Engineer: How does a nanobody hold on to a helical surface that is largely greasy but has an acidic side chain in its midst? That is the problem posed by this site on the antibiotic biosynthesis monooxygenase from Devosia sp.

The target is: MKYVIGWLRMKPGRRDDLLARIRPFAAASREEEGVIFFEVNPSDAEADVVTFVECYESEAVHQRHLATPEHDVLLADIALMGIGGRFHHIYPERTDTHDLAF

The starting nanobody, numbered sequentially rather than by an antibody scheme, is: QVQLQESGGGLVQPGGSLRLSCAASGSDISEYLLGWYRQAPGKQREPVAISISDDRASYAEPVKGRFTISRDNAQNKVYLQMNSLKPEDTAVYYCWLIRRSNGAQSWGQGTQVTVSS

Structure prediction before any mutation:
């Protein structure tokens, strides 16, 4: 199991443009075999920041996702609209899941 | 690690053409998105053209219709054909790669393009 958590900082005024491009990509990513979840949201704390939370069954699944033509198109959009970012690749030794129901 | 070396810059008159070349070594460029950035004096570095695949590229608005990016994966090279050059195209042009697998980037040293009458 692999988690990816990160953020991109966008050029001023370009965050909504990226979100409009990435939401269909995120929806398609959730349909890929072995993608557990893929979430993209605007940052509550920083106006020009987009946050990512992703989970894959394995490194191989993540690498297959990164090699898709759709990801290449998105990466080009990020390069044109973005300033930079940081992504953490997390390889947990253990994951405990606790569901809440009220 | 990929090493990048640009060439083909120079002085050209407005309306002229130049072809920039970038030779890559240390890795196969098929593993990367490829592009060209530029930095004019006193300005931030900005993207110019991104090669997505053999048949697909994206361009910054100021260069659409005038510049063409291409790649030769067999020779490990990327090119920027610049036509109808304008004085505002004067900048240092940088070759750029980003690895798909981990987002690692490589930058060339830059090549000067000067468009002046």
């Amino acid at each position: 199991m692999k988690y990816v958590i990160g953020w991109l900082r966008m050029k001023p005024g370009r965050r909504d443009d990226l979100l409009a491009r990435i939401r269909p990509f995120a929806a398609a990513s959730r349909e890929e075999e072995g993608v557990i979840f893929f979430e993209v949201n605007p940052s509550d704390a920083e106006a020009d920041v987009v946050t990512f939370v992703e989970c894959y069954e394995s490194e191989a699944v993540h690498q297959r996702h990164l090699a898709t033509p759709e990801h290449d198109v998105l990466l080009a959009d990020i390069a044109l609209m973005g300033i930079g970012g940081r992504f953490h690749h997390i390889y947990p030794e253990r994951t405990d899941t606790h569901d809440l129901a009220f | 690690q990929v090493q990048l070396q640009e060439s083909g810059g120079g002085l050209v008159q407005p309306g002229g053409s130049l072809r920039l070349s970038c030779a890559a070594s240390g890795s196969d460029i098929s593993e990367y998105l490829l592009g060209w950035y530029r930095q004019a004096p006193g300005k931030q570095r900005e993207p110019v053209a991104i090669s997505i695949s053999d048949d697909r590229a994206s361009y910054a608005e100021p260069v659409k219709g005038r510049f063409t990016i291409s790649r030769d994966n067999a020779q490990n090279k990327v090119y920027l054909q610049m036509n109808s050059l304008k004085p505002e195209d004067t900048a240092v042009y940088y070759c750029w790669l980003i690895r798909r697998s981990n987002g690692a980037q490589s930058w060339g040293q830059g090549t000067q393009v000067t468009v002046s009458s």

Analyst: All structures and outcomes here are computed, with a prediction of the interface standing in for an assay. Initially, the binder's Leu33, Pro47, Ile50, Ile52, Arg56, Trp96 and Ile98 cover the target helix from Asp72 to Leu80. Binder Arg100 pairs with target Asp72, and the backbone of binder Ser101 hydrogen-bonds to target Gln63. Each variant is compared with the template, the best design so far.

Engineer: What happens with Arg100 to Gly, in CDR3?

Analyst: It is predicted to bind worse. Arginine rests against the target's Asp72 and forms a salt bridge with it, whereas glycine only grazes Leu66, His71, Asp72 and Leu75. Binder Ser101 also loses its bond to Gln63, so the loop probably loses an anchor.

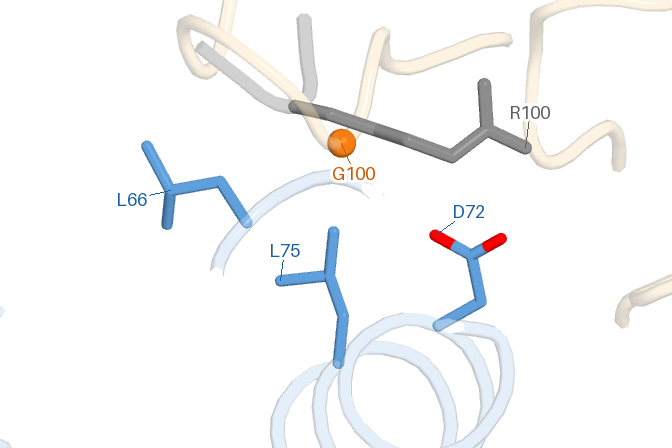
Arg100 to Gly near target Leu66, Asp72 and Leu75, with the old side chain gray, the new orange and target residues blue. Only one of the repeated predictions is pictured each time, with dashes for its possible hydrogen bonds; only those that persist from model to model count as bonds in the text.

Engineer: And Ile50 to Val, in CDR2?

Analyst: The ranking is about the same. Isoleucine reaches the target's Ala76 and Leu80, while the shorter valine keeps only Ala76. That extra reach seems dispensable, and the template stays.

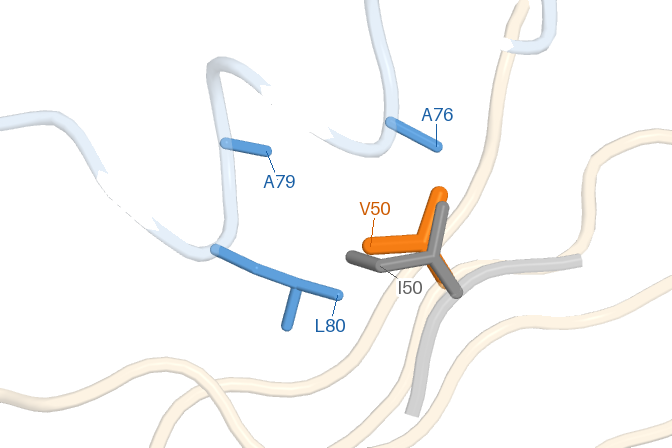
Ile50 to Val beside target Ala76, Ala79 and Leu80.

Engineer: Suppose Ile50 to Leu comes with Ile98 to Ala and Arg100 to Tyr in CDR3.

Analyst: That ranks far lower. The original residues meet the target's Ala76, Leu80, Leu75 and Asp72, but the variant has no reliable docked position. Losing hydrophobic bulk and a positive charge together may be too much, though no single swap can be blamed.

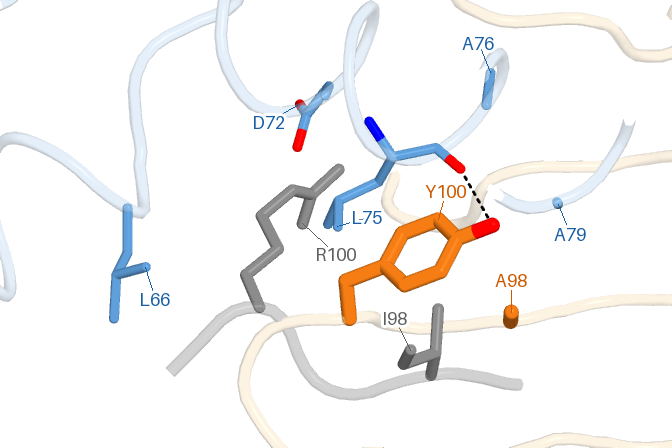
Arg100 to Tyr and Ile98 to Ala, with target Leu66, Asp72, Leu75, Ala76 and Ala79.

Engineer: What about Ala104 to Glu, further along CDR3?

Analyst: Predicted binding is essentially unchanged. Neither residue keeps a lasting contact with the target, so the added charge apparently has little to act on.

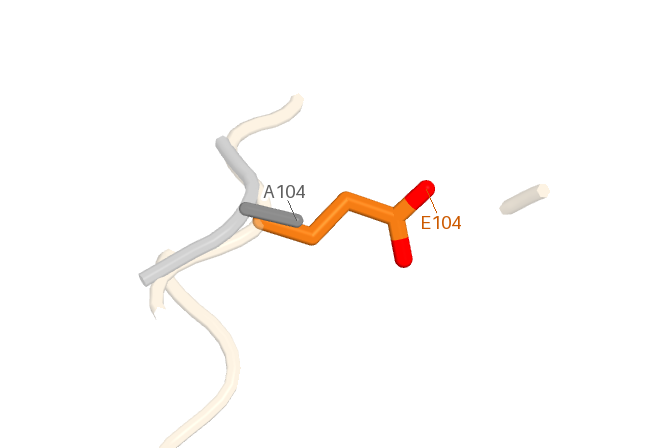
Ala104 to Glu, with no target residue near enough to draw.

Engineer: Take Ile50 to Gly, Ile98 to Thr and Ser101 to Phe together.

Analyst: They are expected to reduce affinity greatly. The template's isoleucines cover the target's Ala76, Leu80 and Leu75, and its serine bonds to Gln63. The variant cannot be placed with confidence, so its contacts are unknown. Stripping out nonpolar surface is a plausible cause, as is crowding by phenylalanine.

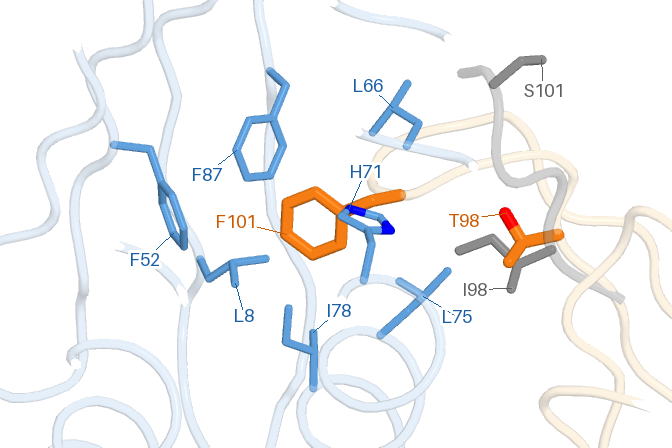
Ser101 to Phe and Ile98 to Thr, laid onto the earlier pose, with target residues including Leu66, His71 and Leu75.

Engineer: How does Arg100 to His fare?

Analyst: It ranks lower. Histidine still lies against the target's Asp72, but a hydrogen bond replaces the salt bridge. Being shorter and mostly neutral, it probably complements the carboxylate less well.

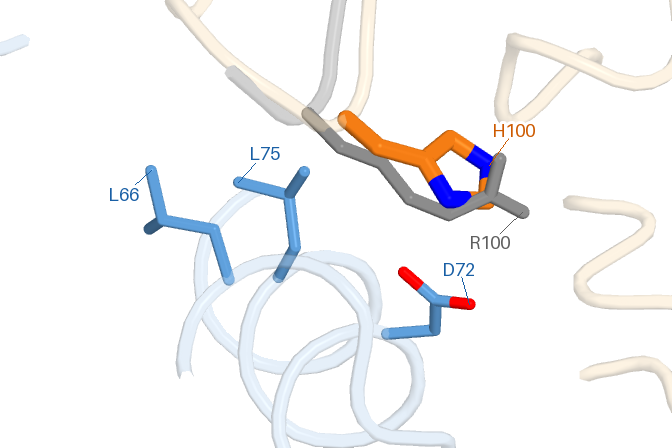
Arg100 to His with target Leu66, Asp72 and Leu75.

Engineer: And Asp28 to Ile, in CDR1?

Analyst: It ranks level with the template. Neither side chain engages the target, and extra hydrophobicity away from the interface seems to buy nothing.

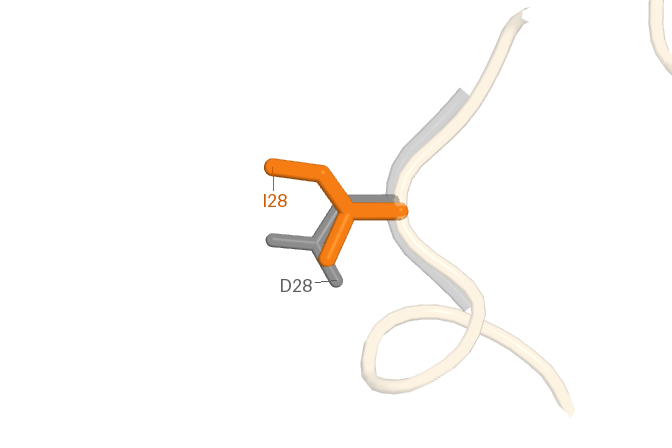
Asp28 to Ile, with no target residue within drawing range.

Engineer: What does Arg56 to Lys do in CDR2?

Analyst: Little change in affinity is expected. Arginine leans on the target's Val73, which lysine merely brushes, while binder Ile50 picks up Ala79. These small shifts may offset each other.

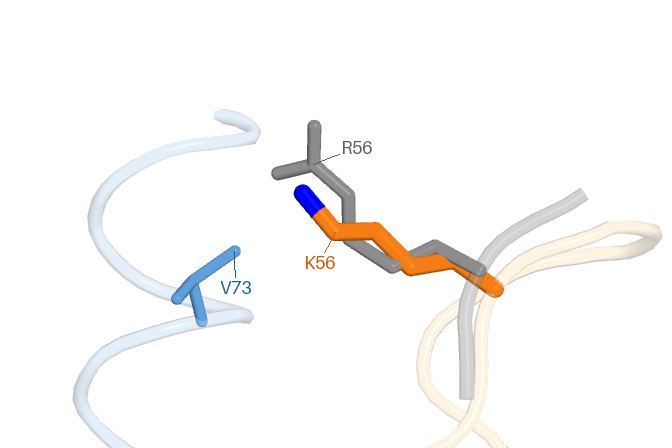
Arg56 to Lys beside target Val73.

Engineer: How about Arg100 to Asn?

Analyst: This variant is predicted to bind worse. Asparagine hydrogen-bonds to the target's His71, Asp72 and Leu66 backbone, and touches Leu75, but the salt bridge is gone. Taken with glycine and histidine, this suggests that a long, positive side chain matters more here than additional neutral bonds.

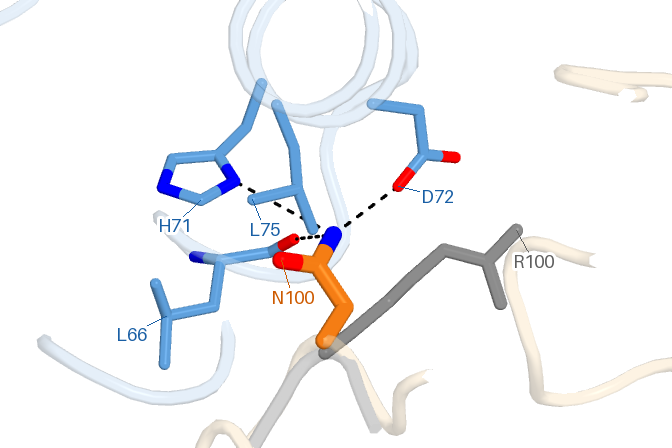
Arg100 to Asn among target Leu66, His71, Asp72 and Leu75.

Engineer: What of Asp54 to Glu, Ala57 to Ser and Ser58 to Ala, all in CDR2?

Analyst: The ranking hardly moves. Positions 54 and 57 stay clear of the target. Ser58 skims its Ala76 and Leu80, alanine skims only Leu80, and binder Ile52 loses Val73. These conservative swaps at the rim appear tolerated, but are not kept.

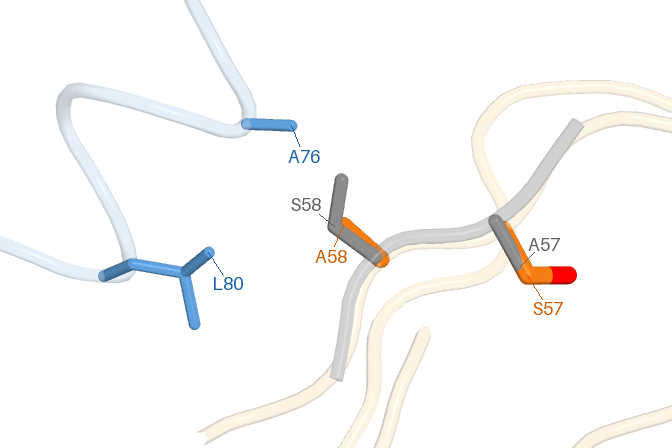
Ser58 to Ala and Ala57 to Ser, with target Ala76 and Leu80.

Engineer: And Ile50 to Leu by itself?

Analyst: That is expected to reduce affinity. Both isomers meet the target's Ala76 and Leu80, so the contacts don't explain it. Since valine is tolerated, the position may prefer branching next to the backbone, which also suits a beta strand.

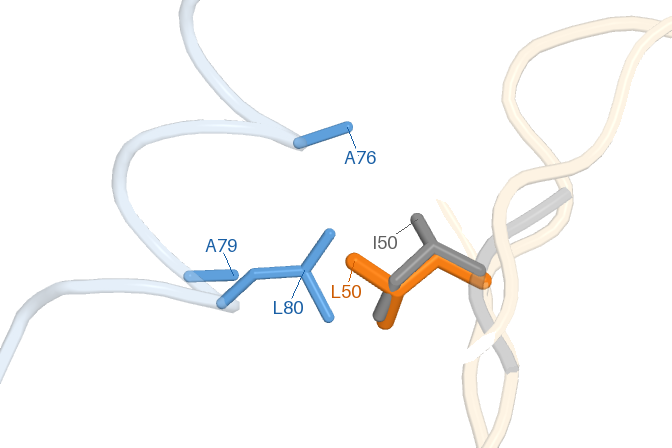
Ile50 to Leu facing target Ala76, Ala79 and Leu80.

Engineer: What comes of Ile52 to Met, in CDR2?

Analyst: It is predicted to bind better, and becomes the template. Methionine covers the same target residues, Asp72, Val73 and Ala76, but its neighbours gain contacts. Binder Ile50 reaches Ala79, Ser53 hydrogen-bonds to Asp72, and Arg56 bonds to the Pro69 backbone. A flexible, unbranched chain may let the loop settle more snugly on the helix.

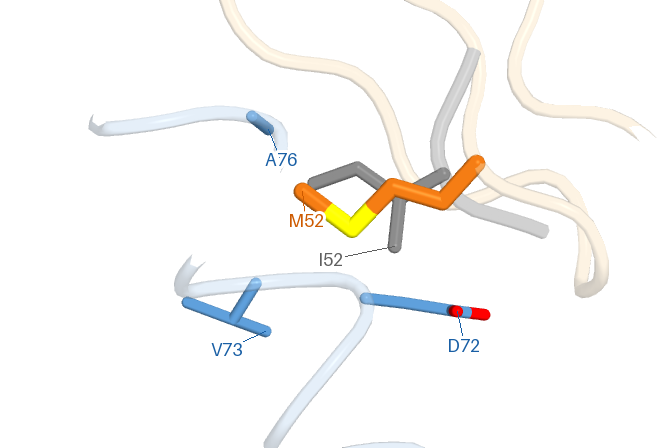
Ile52 to Met against target Asp72, Val73 and Ala76.

Engineer: And Leu34 to Ala, in CDR1?

Analyst: It ranks higher and is carried forward. Neither residue has a stable target contact, yet binder Arg56 now rests on the target's Pro69, and binder Trp96 on Ala79. The effect looks indirect, perhaps through altered packing beneath the nanobody's loops.

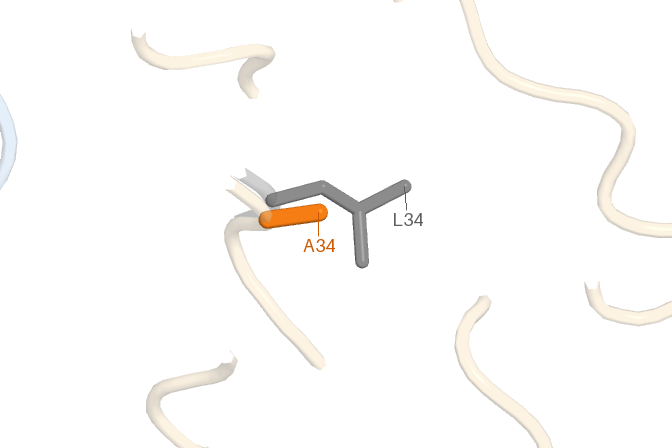
Leu34 to Ala, with no target residue close enough to show.

Engineer: What if Met52 goes to Tyr?

Analyst: Predicted binding is far worse. In this template methionine touches the target's Asp72 and Val73. Tyrosine adds Ala76, but binder Arg56 loses its packing against Pro69. The rigid ring may be too bulky for the loop to sit closely, despite touching more residues.

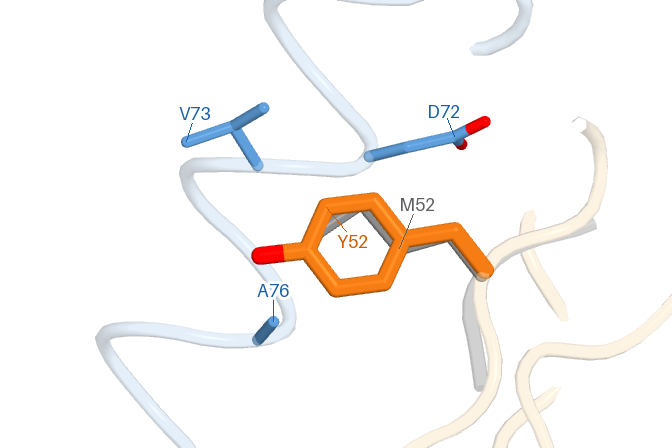
Met52 to Tyr against target Asp72, Val73 and Ala76.

Engineer: Consider Ser53 to Leu and Arg56 to Leu in CDR2, with Ser101 to Pro in CDR3.

Analyst: The set ranks much lower. Leu53 cannot make serine's hydrogen bond to the target's Asp72, Leu56 gives up arginine's hold on Pro69, and Pro101 touches Leu66 instead of bonding to Gln63. Binder Met52 gains Ala76, but Leu33 loses it and Trp96 loses Ala79. Removing these hydrogen-bond donors probably hurts, though their shares cannot be separated.

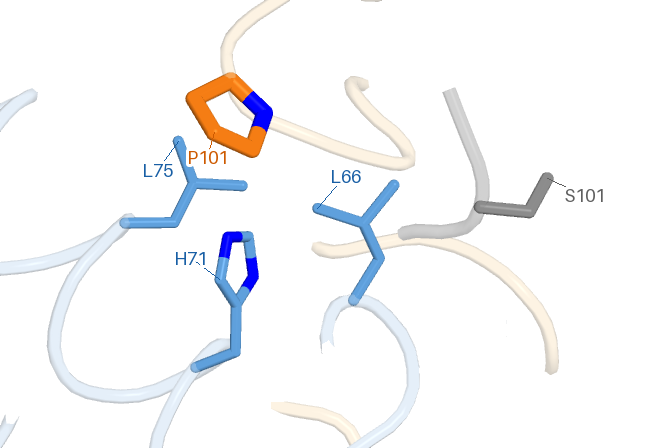
Ser101 to Pro, with the old binder laid onto the new pose, near target Leu66, His71 and Leu75.

Engineer: How do Ile50 to Phe, Ser53 to Tyr and Ser58 to Trp fare together?

Analyst: A large reduction in affinity is expected. Phe50 keeps the target's Ala76 and Leu80 but loses Ala79. Tyr53 spreads over Ala67, Thr68 and Pro69, with a backbone bond to Asp72, while Trp58 presses on Leu80 and binder Asp54 meets Pro69. However, binder Arg56 loses its bond to Pro69, and Arg100 lets go of Ala67, whose backbone it bonds to in this template. The rings together may push the arginines out of place.

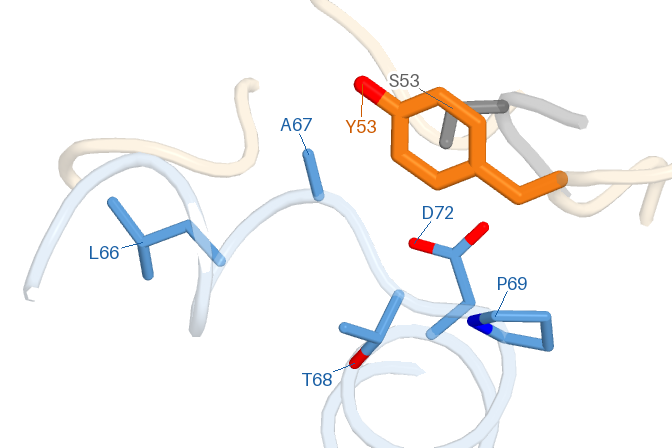
Ser53 to Tyr, with the old binder laid onto the new pose, near target Ala67, Thr68, Pro69 and Asp72.

Engineer: What about Glu31 to Leu in CDR1, with Asp54 to Thr and Ser58 to Ala?

Analyst: This variant ranks higher and becomes the template. Binder Asp54 sits near the like charge of target Asp72, and neutral threonine removes that pairing without adding a contact. Position 31 stays off the target, and 58 still skims Ala76 and Leu80. Binder Met52 gains Ala76 and Arg100 settles against Asp72, although Arg100 leaves Ala67 and Ser53 loses its bond to Asp72. Less repulsion is a plausible reason, consistent with the earlier Glu54 variant keeping the charge and gaining nothing, but no swap is isolated.

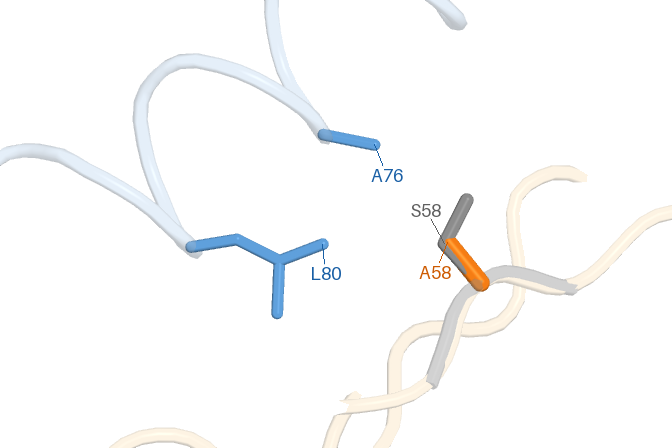
Ser58 to Ala beside target Ala76 and Leu80.

Engineer: And Ala34 to Leu, Met52 to Ile and Ala58 to Ser?

Analyst: That is predicted to bind far worse. These starting residues make much the same contacts as those they replace. Binder Arg56, however, shifts to the target's Val73, giving up Pro69 and the salt bridge it has with Asp72 in the template. This fits the earlier separate gains from Met52 and Ala34, which may help position that arginine.

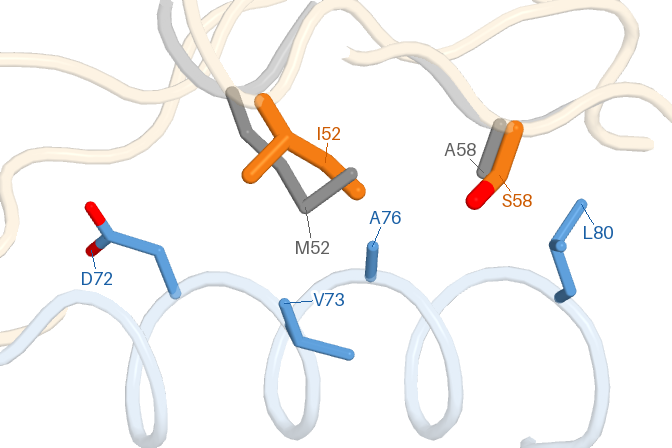
Met52 to Ile and Ala58 to Ser, with target Asp72, Val73, Ala76 and Leu80.

Engineer: Which design comes out best overall?

Analyst: The one carrying Glu31 to Leu, Leu34 to Ala, Ile52 to Met, Asp54 to Thr and Ser58 to Ala. It ranks far higher than the start, and its predicted interface is confident.

Its sequence is: QVQLQESGGGLVQPGGSLRLSCAASGSDISLYLAGWYRQAPGKQREPVAISMSTDRAAYAEPVKGRFTISRDNAQNKVYLQMNSLKPEDTAVYYCWLIRRSNGAQSWGQGTQVTVSS

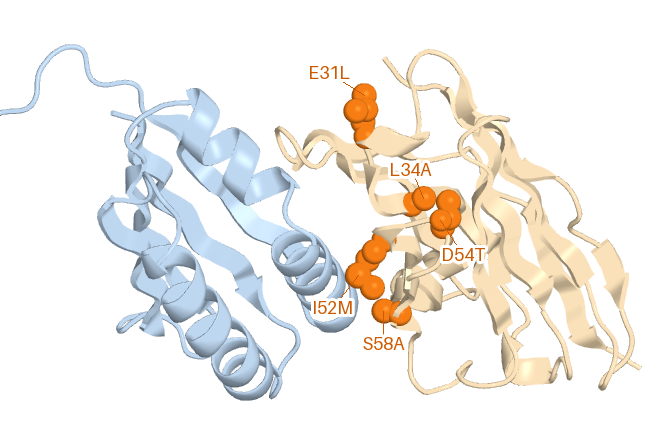
The whole final complex, with the target pale blue, the binder pale orange and side chains that differ from the start as orange spheres.

Engineer: So what does this target want from a binder?

Analyst: The predictions favor positive charge around the target's Asp72, beside a close-fitting hydrophobic patch. Binder Arg100 and Arg56 both form salt bridges with that aspartate, Arg56 also holds Pro69, and the Ser101 backbone bonds to Gln63. Binder Leu33, Pro47, Ile50, Met52, Trp96 and Ile98 cover the helix through Val73, Leu75, Ala76, Ala79 and Leu80. The preferred side chains are arginine at 100, beta-branched isoleucine or valine at 50, flexible methionine at 52 and small alanine at 34. A neutral residue at 54 is probably helpful too.

The predictions discourage neutral replacements for Arg100, leucine at 50 and tyrosine at 52. They also disfavor combinations that crowd CDR2 with rings, remove its hydrogen-bond donors or shrink Ile98, although those effects are seen only in groups. Extra contacts alone are a poor guide, since several variants gain them while losing a hold made by an arginine, and rank lower.